Designing an antibody against a Mesorhizobium DUF488 protein

The target was a DUF488 domain-containing protein from Mesorhizobium: MKIVTSSFFTKLPVEFAPISIARWAPQRFQGPTLRELTPGEWFRSIDVDEYRRRYLEQLDMLDPRETVRRIQDLAAGRAAALLCWERPRDGNFCHRGYVSAWLRDELGIDIYELGLDGCGHHHPKLPEAHRPGPTQPTLL

The starting antibody Fv, with its heavy (HC) and light (LC) chains each numbered sequentially, was: VH: EVQLVESGGGLVQPGGSLRLSCAASGFTFSSYDMNWVRQAPGKGLEWVSWINSDGSNTYYADSVKGRFTISRDNAKNSLSLQMNSLRDEDTAVYYCARDVKLGVLNIMGVWGQGTTVTVSS VL: DIQMTQSPSSVSASVGDRVTITCRASQGIYYALAWYQQKPGKAPKFLIYAAEDLVSGVPSRFSGSGSGTDFTLTISSLQPEDFATYYCLQLFTNLDTFGGGTKVEIK

Computed backbone of the complex, before any changes:
Amino acid sequence: MKIVTSSFFTKLPVEFAPISIARWAPQRFQGPTLRELTPGEWFRSIDVDEYRRRYLEQLDMLDPRETVRRIQDLAAGRAAALLCWERPRDGNFCHRGYVSAWLRDELGIDIYELGLDGCGHHHPKLPEAHRPGPTQPTLL
Amino acid sequence: EVQLVESGGGLVQPGGSLRLSCAASGFTFSSYDMNWVRQAPGKGLEWVSWINSDGSNTYYADSVKGRFTISRDNAKNSLSLQMNSLRDEDTAVYYCARDVKLGVLNIMGVWGQGTTVTVSS
Amino acid sequence: DIQMTQSPSSVSASVGDRVTITCRASQGIYYALAWYQQKPGKAPKFLIYAAEDLVSGVPSRFSGSGSGTDFTLTISSLQPEDFATYYCLQLFTNLDTFGGGTKVEIK
Repeated sequence: MKIVTSSFFTKLPVEFAPISIARWAPQRFQGPTLRELTPGEWFRSIDVDEYRRRYLEQLDMLDPRETVRRIQDLAAGRAAALLCWERPRDGNFCHRGYVSAWLRDELGIDIYELGLDGCGHHHPKLPEAHRPGPTQPTLL
Repeated sequence: EVQLVESGGGLVQPGGSLRLSCAASGFTFSSYDMNWVRQAPGKGLEWVSWINSDGSNTYYADSVKGRFTISRDNAKNSLSLQMNSLRDEDTAVYYCARDVKLGVLNIMGVWGQGTTVTVSS
Repeated sequence: DIQMTQSPSSVSASVGDRVTITCRASQGIYYALAWYQQKPGKAPKFLIYAAEDLVSGVPSRFSGSGSGTDFTLTISSLQPEDFATYYCLQLFTNLDTFGGGTKVEIK
């Protein structure tokens, strides 16, 4: 049961089922949308800190085990890719980073951005200000 | 070789009807979404309509909604556009276009040569 | 509805020139933009998708850039076969919208 995050604009290997978590999918997108992971109505014109607060409140109202079960059902036996608009390397944050951190915290699941390193609280689509710093080297 | 061949264009009076066809070959027609795009003389491209691979979903430009009907027959590898209540501004070359699949994106990538529709009093 | 505004409407250039064409969306569309080339009497040819990704077989002198509302197509060194009209297409909504086109002509 493999779950990754990616963008609508990243080439997706055929073994991954595309699942949108965006409020709107690109034109003619044929995959399902997991609505409980889409941002709420507040997503526009909100600074990064307020966005984080509201999205984490939204996630707090969800059952993480049920959410993973929904992802598995939508994937229909394939690995799952949770998709938004932001490209992996464009410097913009995306709520898919918060999903990765949330499921790491709640269930110990490692959800990477497809083709990149970092998962959970080190997911590359978390805002830089909201990621922990690199591990400090041991003083020897 | 992937081919799309439009037919059915011609001269028609305002208020008249015309049915365009697009014959597809060289690919599995039932696996691809299809479009109609038109271009008035000396003007730019205008998307007209789209239909998904099994024909269960369609979209139309506001300029043609209610007058044009896109359809497909996957057994005959054929796309159609029924055009009713034609107006002078519908005069154009009409292209059949197939989407290509680029990951999860479906984008017009293969085009026919077009068929000309002239709506004239 | 999303409006796509191309500029300039035409440009005169010589072989070897760098040509830049712009496309502006009436609202943010992220990277959901394609570019097409059309020669007179011919069907359009697909060049670029996702604002910056070249379609297979398109020469590397073509490049795309931009995100949000402002996008550019650049031809780094214009060749004789590049004299054509170029169209952008927004891919954000289910109602496709082309820009008005930019004609690249021989100076």

All structures and binding outcomes here came from computer predictions, and none was measured in the lab.

The first variant changed LC Tyr31 to Phe in CDR-L1. The tyrosine lay against target Phe9, Arg87 and Asp90 and hydrogen-bonded to Asp90. Predicted affinity decreased, so the starting design remained the template for further substitutions. Phenylalanine kept the Phe9 and Arg87 contacts but, lacking a hydroxyl, lost Asp90. This spot beside two charged residues probably suited a polar tip.

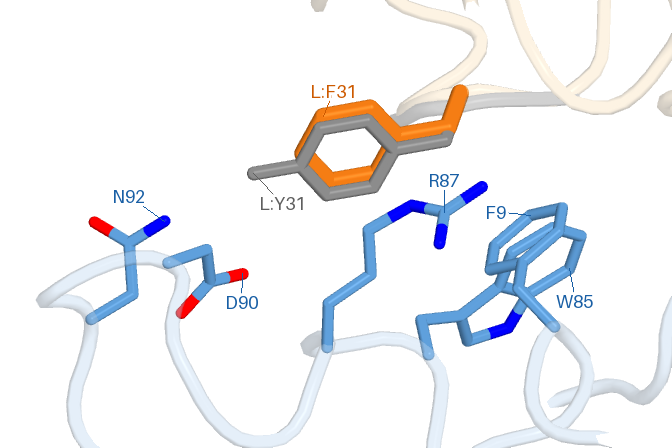
LC Tyr31 to Phe near target Phe9, Arg87 and Asp90, with the old side chain gray, the new one orange and target residues blue. These views use one predicted model apiece and draw its polar contacts as dashes; the discussion ignores those that don't recur across predictions.

The next variant paired HC Asn52 to Arg, in CDR-H2, with LC Tyr31 to Glu. The asparagine only grazed target Gln30, while the tyrosine held its bond to Asp90. The predicted effect was positive, and this became the template. Arginine hydrogen-bonded to Gln30, and glutamate formed a salt bridge with target Arg87 while staying against Phe9. Either new bond could have outweighed the loss of the Asp90 bond and of one between LC Thr93 and target Gln27.

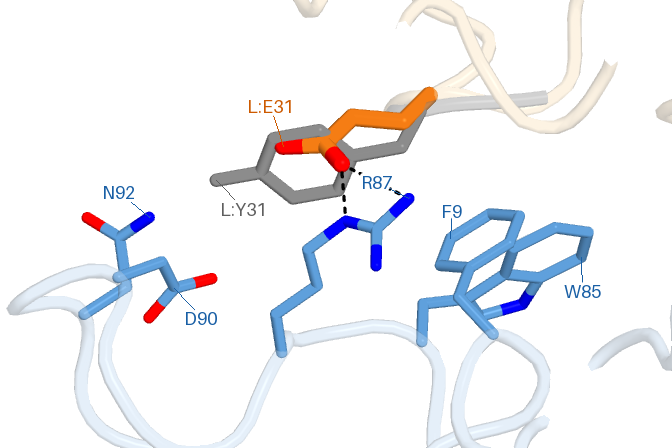
LC Tyr31 to Glu beside target Phe9, Arg87 and Asp90.

In CDR-H3, HC Asn106 to His came together with HC Ile107 to Tyr. The asparagine bonded to the backbone of target Arg28, and the isoleucine had no lasting contact. The pair was predicted to boost binding and was carried forward. Histidine rested against Arg28 and bonded through its backbone to target Gln27, while tyrosine merely brushed Phe9. Backbone hydrogen bonds also appeared from HC Val104, LC Phe92 and LC Asn94 to target Phe8, Gln27 and Arg28, respectively, although HC Asn35 and Asp99 released Arg28. The loops may have settled better, but neither substitution could be credited alone.

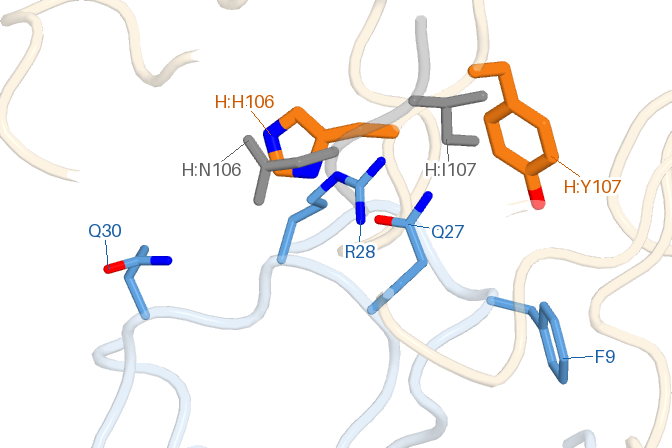
HC Asn106 to His and HC Ile107 to Tyr with target Phe9, Gln27 and Arg28.

LC Glu52 to Asp shortened a CDR-L2 side chain that lay along target Arg87 and formed a salt bridge with it. Predicted affinity was essentially unchanged, and the template kept glutamate. Aspartate preserved the salt bridge, suggesting that either length of acid could serve.

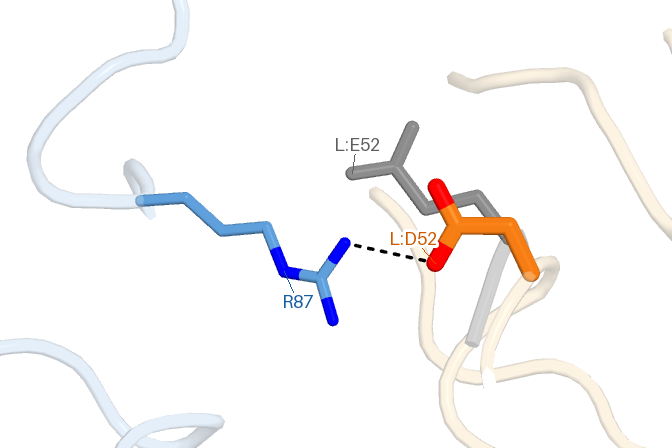
LC Glu52 to Asp next to target Arg87.

In the same loop, LC Ala50 to Phe replaced a small residue that touched target Phe9 and hydrogen-bonded through its backbone to Arg87. The variant scored far below the template. The new ring still met Phe9, but the Arg87 bond vanished, as did contacts from HC Trp50 and Arg52 and the backbone bond between HC Val104 and target Phe8. A few contacts formed elsewhere, suggesting that the added bulk had shifted how the antibody sat.

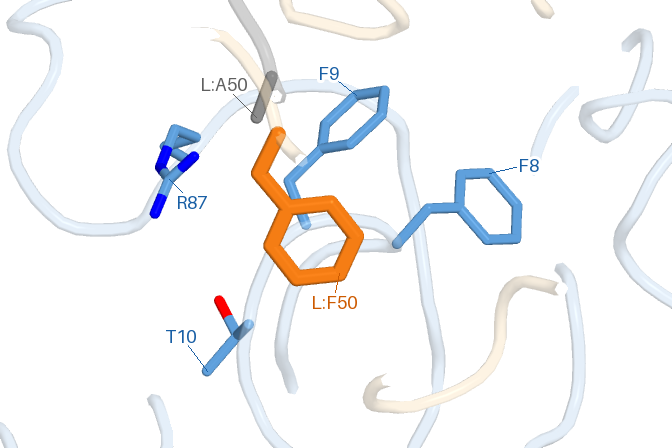
LC Ala50 to Phe with target Phe8, Phe9 and Arg87.

LC Glu31 to Gln and LC Glu52 to Gln removed two negative charges. In the template, Glu31 touched target Phe9 and sat near the like-charged Asp90, while Glu52 paired with Arg87. The predicted effect was neutral, and neither substitution was kept. Both glutamines contacted Arg87, with Gln31 hydrogen-bonding to it. That bond and relief of the repulsion may have offset the lost salt bridge.

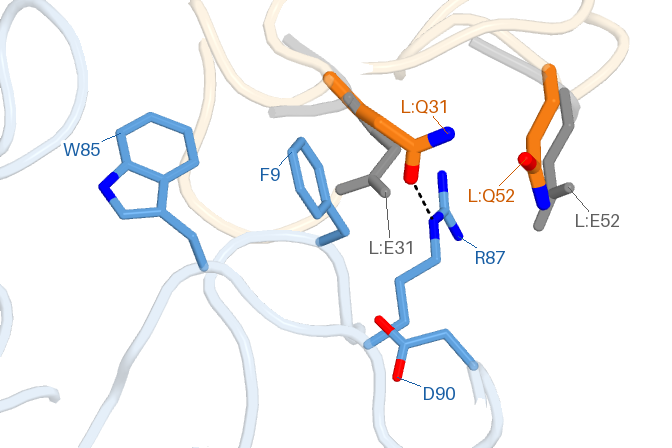
LC Glu31 to Gln and LC Glu52 to Gln around target Phe9, Arg87 and Asp90.

Back in CDR-H3, HC Val104 to Leu lengthened a residue that nestled against target Phe8 and Phe29 and shared a backbone hydrogen bond with Phe8. Predicted affinity increased, making this the new template. Leucine retained those interactions and reached target Leu83, and LC Asn94 gained a bond to target Arg28. The longer side chain probably filled this hydrophobic pocket more completely.

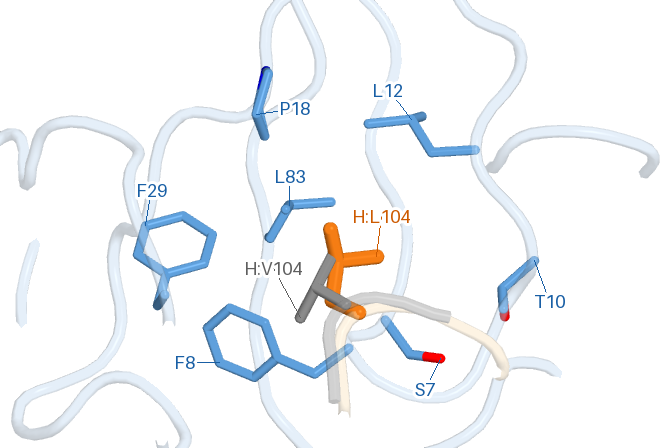
HC Val104 to Leu among target Phe8, Phe29 and Leu83.

HC Leu104 to Gln then put a polar group where leucine met target Phe8, Phe29 and Leu83. This variant scored about level with the template, so leucine stayed. Glutamine reached the same residues and kept the backbone bond, while LC Glu31 regained a salt bridge with target Arg87. Reach and backbone placement seemed to matter more here than a purely nonpolar side chain.

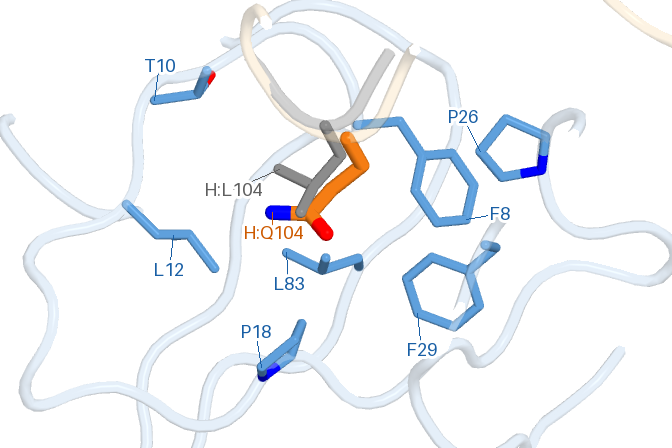
HC Leu104 to Gln among target Phe8, Phe29 and Leu83.

Another variant combined LC Tyr30 to Leu in CDR-L1 with LC Leu91 to Val in CDR-L3. The tyrosine leaned on target Trp85, and Leu91 on target Gln27. The predicted effect was strongly negative. Leu30 still touched Trp85, while Val91 traded close packing with Gln27 for a backbone hydrogen bond. HC His106 also lost its hold on target Gln27 and Arg28. Removing an aromatic partner for Trp85, disturbing the fit around Gln27, or both could have been responsible.

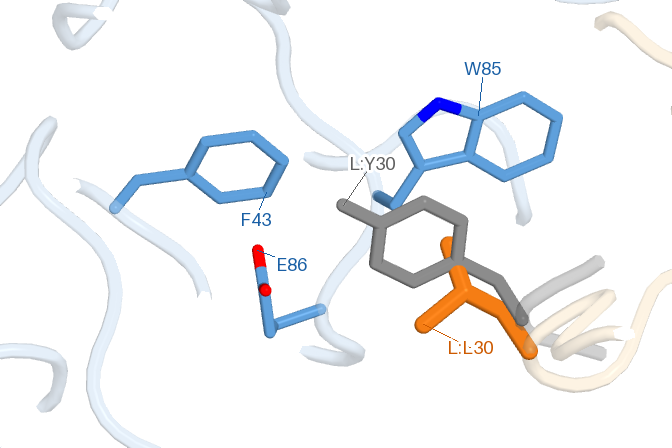
LC Tyr30 to Leu near target Phe43, Trp85 and Glu86.

LC Ala50 to Tyr was tried alongside LC Glu52 to His. The alanine contacted target Phe9 and Arg87, and the glutamate supplied a salt bridge to Arg87. Together they were predicted to diminish binding sharply. Tyrosine lay against Phe9 and bonded to its backbone, but the backbone bond to Arg87 was gone, and histidine hardly reached that arginine. Crowding and the lost charge pair were both plausible causes.

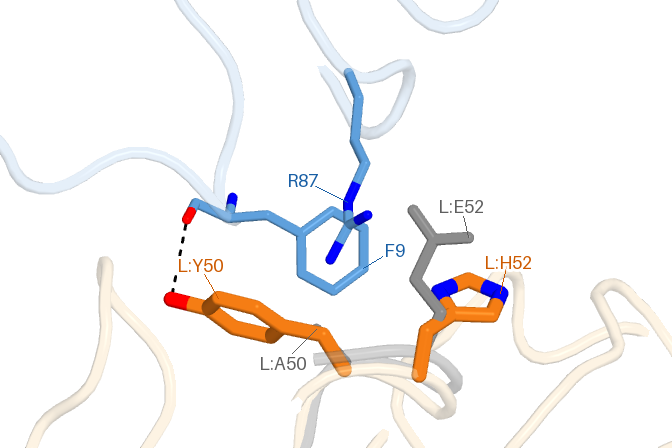
LC Ala50 to Tyr and LC Glu52 to His with target Phe9 and Arg87.

LC Ala50 to Tyr was then made alone, again replacing the methyl group beside target Phe9. Predicted affinity decreased steeply, so the tyrosine was harmful even without the histidine. It touched Phe9 and Arg87 and bonded to the Phe9 backbone, and neighboring LC residues gained contacts too. Like phenylalanine, however, it gave up the backbone bond to Arg87. The extra contacts apparently could not replace the close approach that alanine allowed.

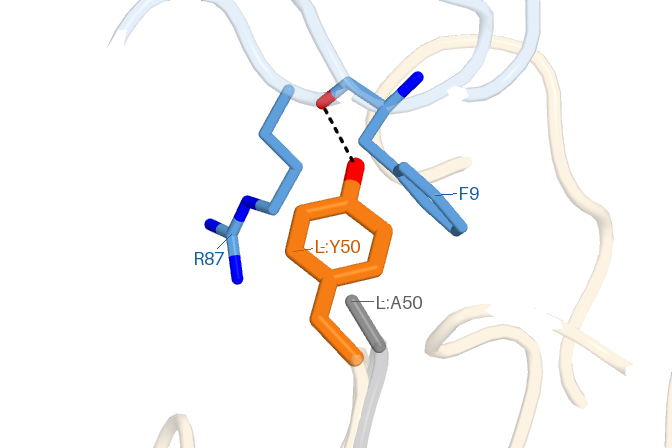
LC Ala50 to Tyr with target Phe9 and Arg87.

HC Leu104 to Gln returned in combination with LC Leu91 to Tyr. The HC leucine occupied the pocket at target Phe8, and the LC leucine rested on target Gln27. The variant scored below the template. Glutamine kept the pocket contacts and added target Pro18, but tyrosine found no stable partner. HC His106 lost its bond to Gln27, and LC Glu52 its bridge to Arg87. Since the glutamine had been neutral alone, the tyrosine was the likelier cause.

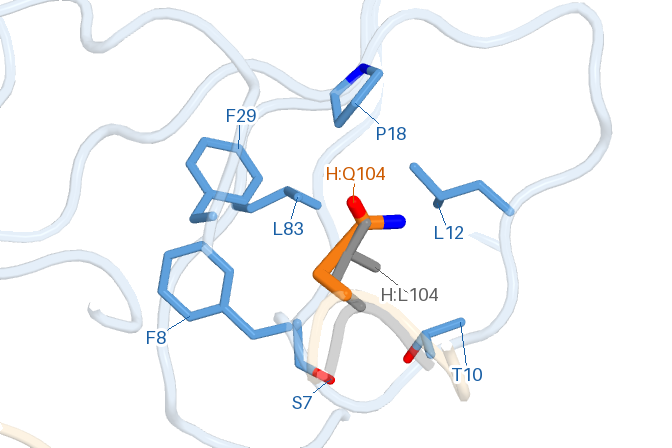
HC Leu104 to Gln with target Phe8, Pro18, Phe29 and Leu83.

HC Arg52 to Ser was coupled with LC Ala50 to Phe. The arginine lay against target Gln30, and the alanine met Phe9 and Arg87. The predicted effect was negative. Serine made no consistent contact, and phenylalanine touched Phe9 and Arg87 without the backbone bond. Bulk at LC position 50 was again the probable problem, though the contacts did not explain why the drop was milder than before.

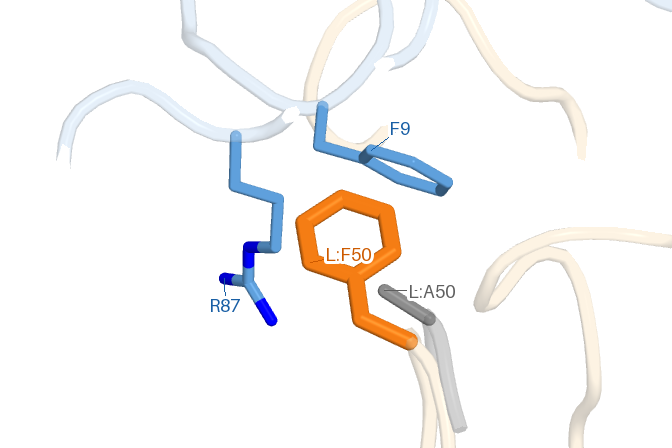
LC Ala50 to Phe beside target Phe9 and Arg87.

HC His106 to Thr was joined by LC Glu31 to Tyr, which restored the starting residue there. The histidine engaged target Gln27 and Arg28, and the glutamate touched Phe9. This pair was predicted to diminish binding. Tyrosine recovered its bond to target Asp90, but threonine only skimmed Arg28, and LC Leu91 and Phe92 lost interactions with Gln27. A looser fit around Gln27 may have been the cost, although the two substitutions were not separated.

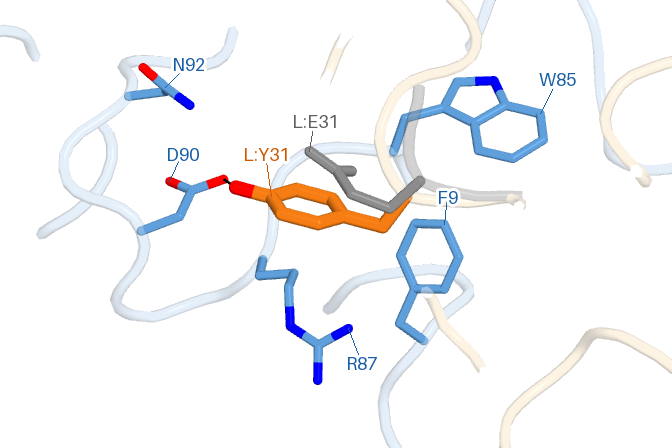
LC Glu31 to Tyr near target Phe9, Arg87 and Asp90.

The best design overall carried HC Asn52 to Arg, Val104 to Leu, Asn106 to His and Ile107 to Tyr, plus LC Tyr31 to Glu. It scored far above the starting antibody, and its interface was predicted with confidence.

Its sequence was: VH: EVQLVESGGGLVQPGGSLRLSCAASGFTFSSYDMNWVRQAPGKGLEWVSWIRSDGSNTYYADSVKGRFTISRDNAKNSLSLQMNSLRDEDTAVYYCARDVKLGLLHYMGVWGQGTTVTVSS VL: DIQMTQSPSSVSASVGDRVTITCRASQGIYEALAWYQQKPGKAPKFLIYAAEDLVSGVPSRFSGSGSGTDFTLTISSLQPEDFATYYCLQLFTNLDTFGGGTKVEIK

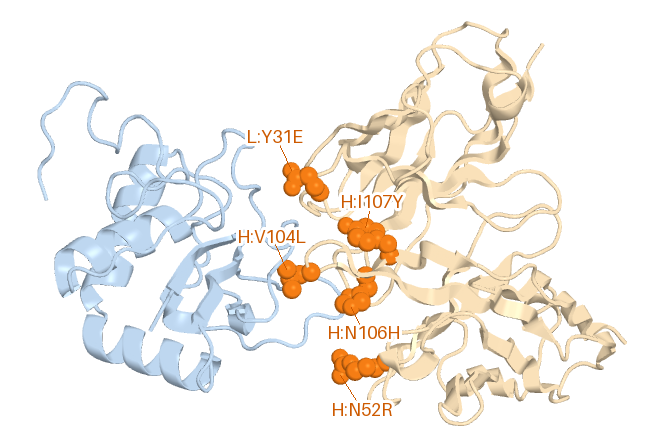
The final complex, with the target pale blue, the antibody pale orange and side chains that differ from the start as orange spheres.

Against this target, the predictions favored a binder that held three areas together. The pocket of target Phe8, Phe29 and Leu83 suited a side chain longer than valine at HC position 104, either leucine or glutamine, with its backbone bonded to Phe8. The loop at target Gln27 and Arg28 was held by HC Trp50 and His106 and by LC Leu91, Phe92, Asn94 and Asp96, through packing, hydrogen bonds and a salt bridge, with HC Arg52 reaching nearby Gln30. Around target Phe9, Trp85 and Arg87, the favored arrangement had an aromatic at LC position 30, a polar residue at 31, a small alanine at 50 and acids at 52 and 53, although glutamines at 31 and 52 together were tolerated.

The clearest thing to avoid was an aromatic ring at LC position 50. Replacing LC Tyr30, LC Leu91 or HC His106 also looked unfavorable, though that evidence came only from paired substitutions. Overall, the predictions favored side chains that filled the available space while preserving the backbone hydrogen bonds to target Phe8, Gln27 and Arg87.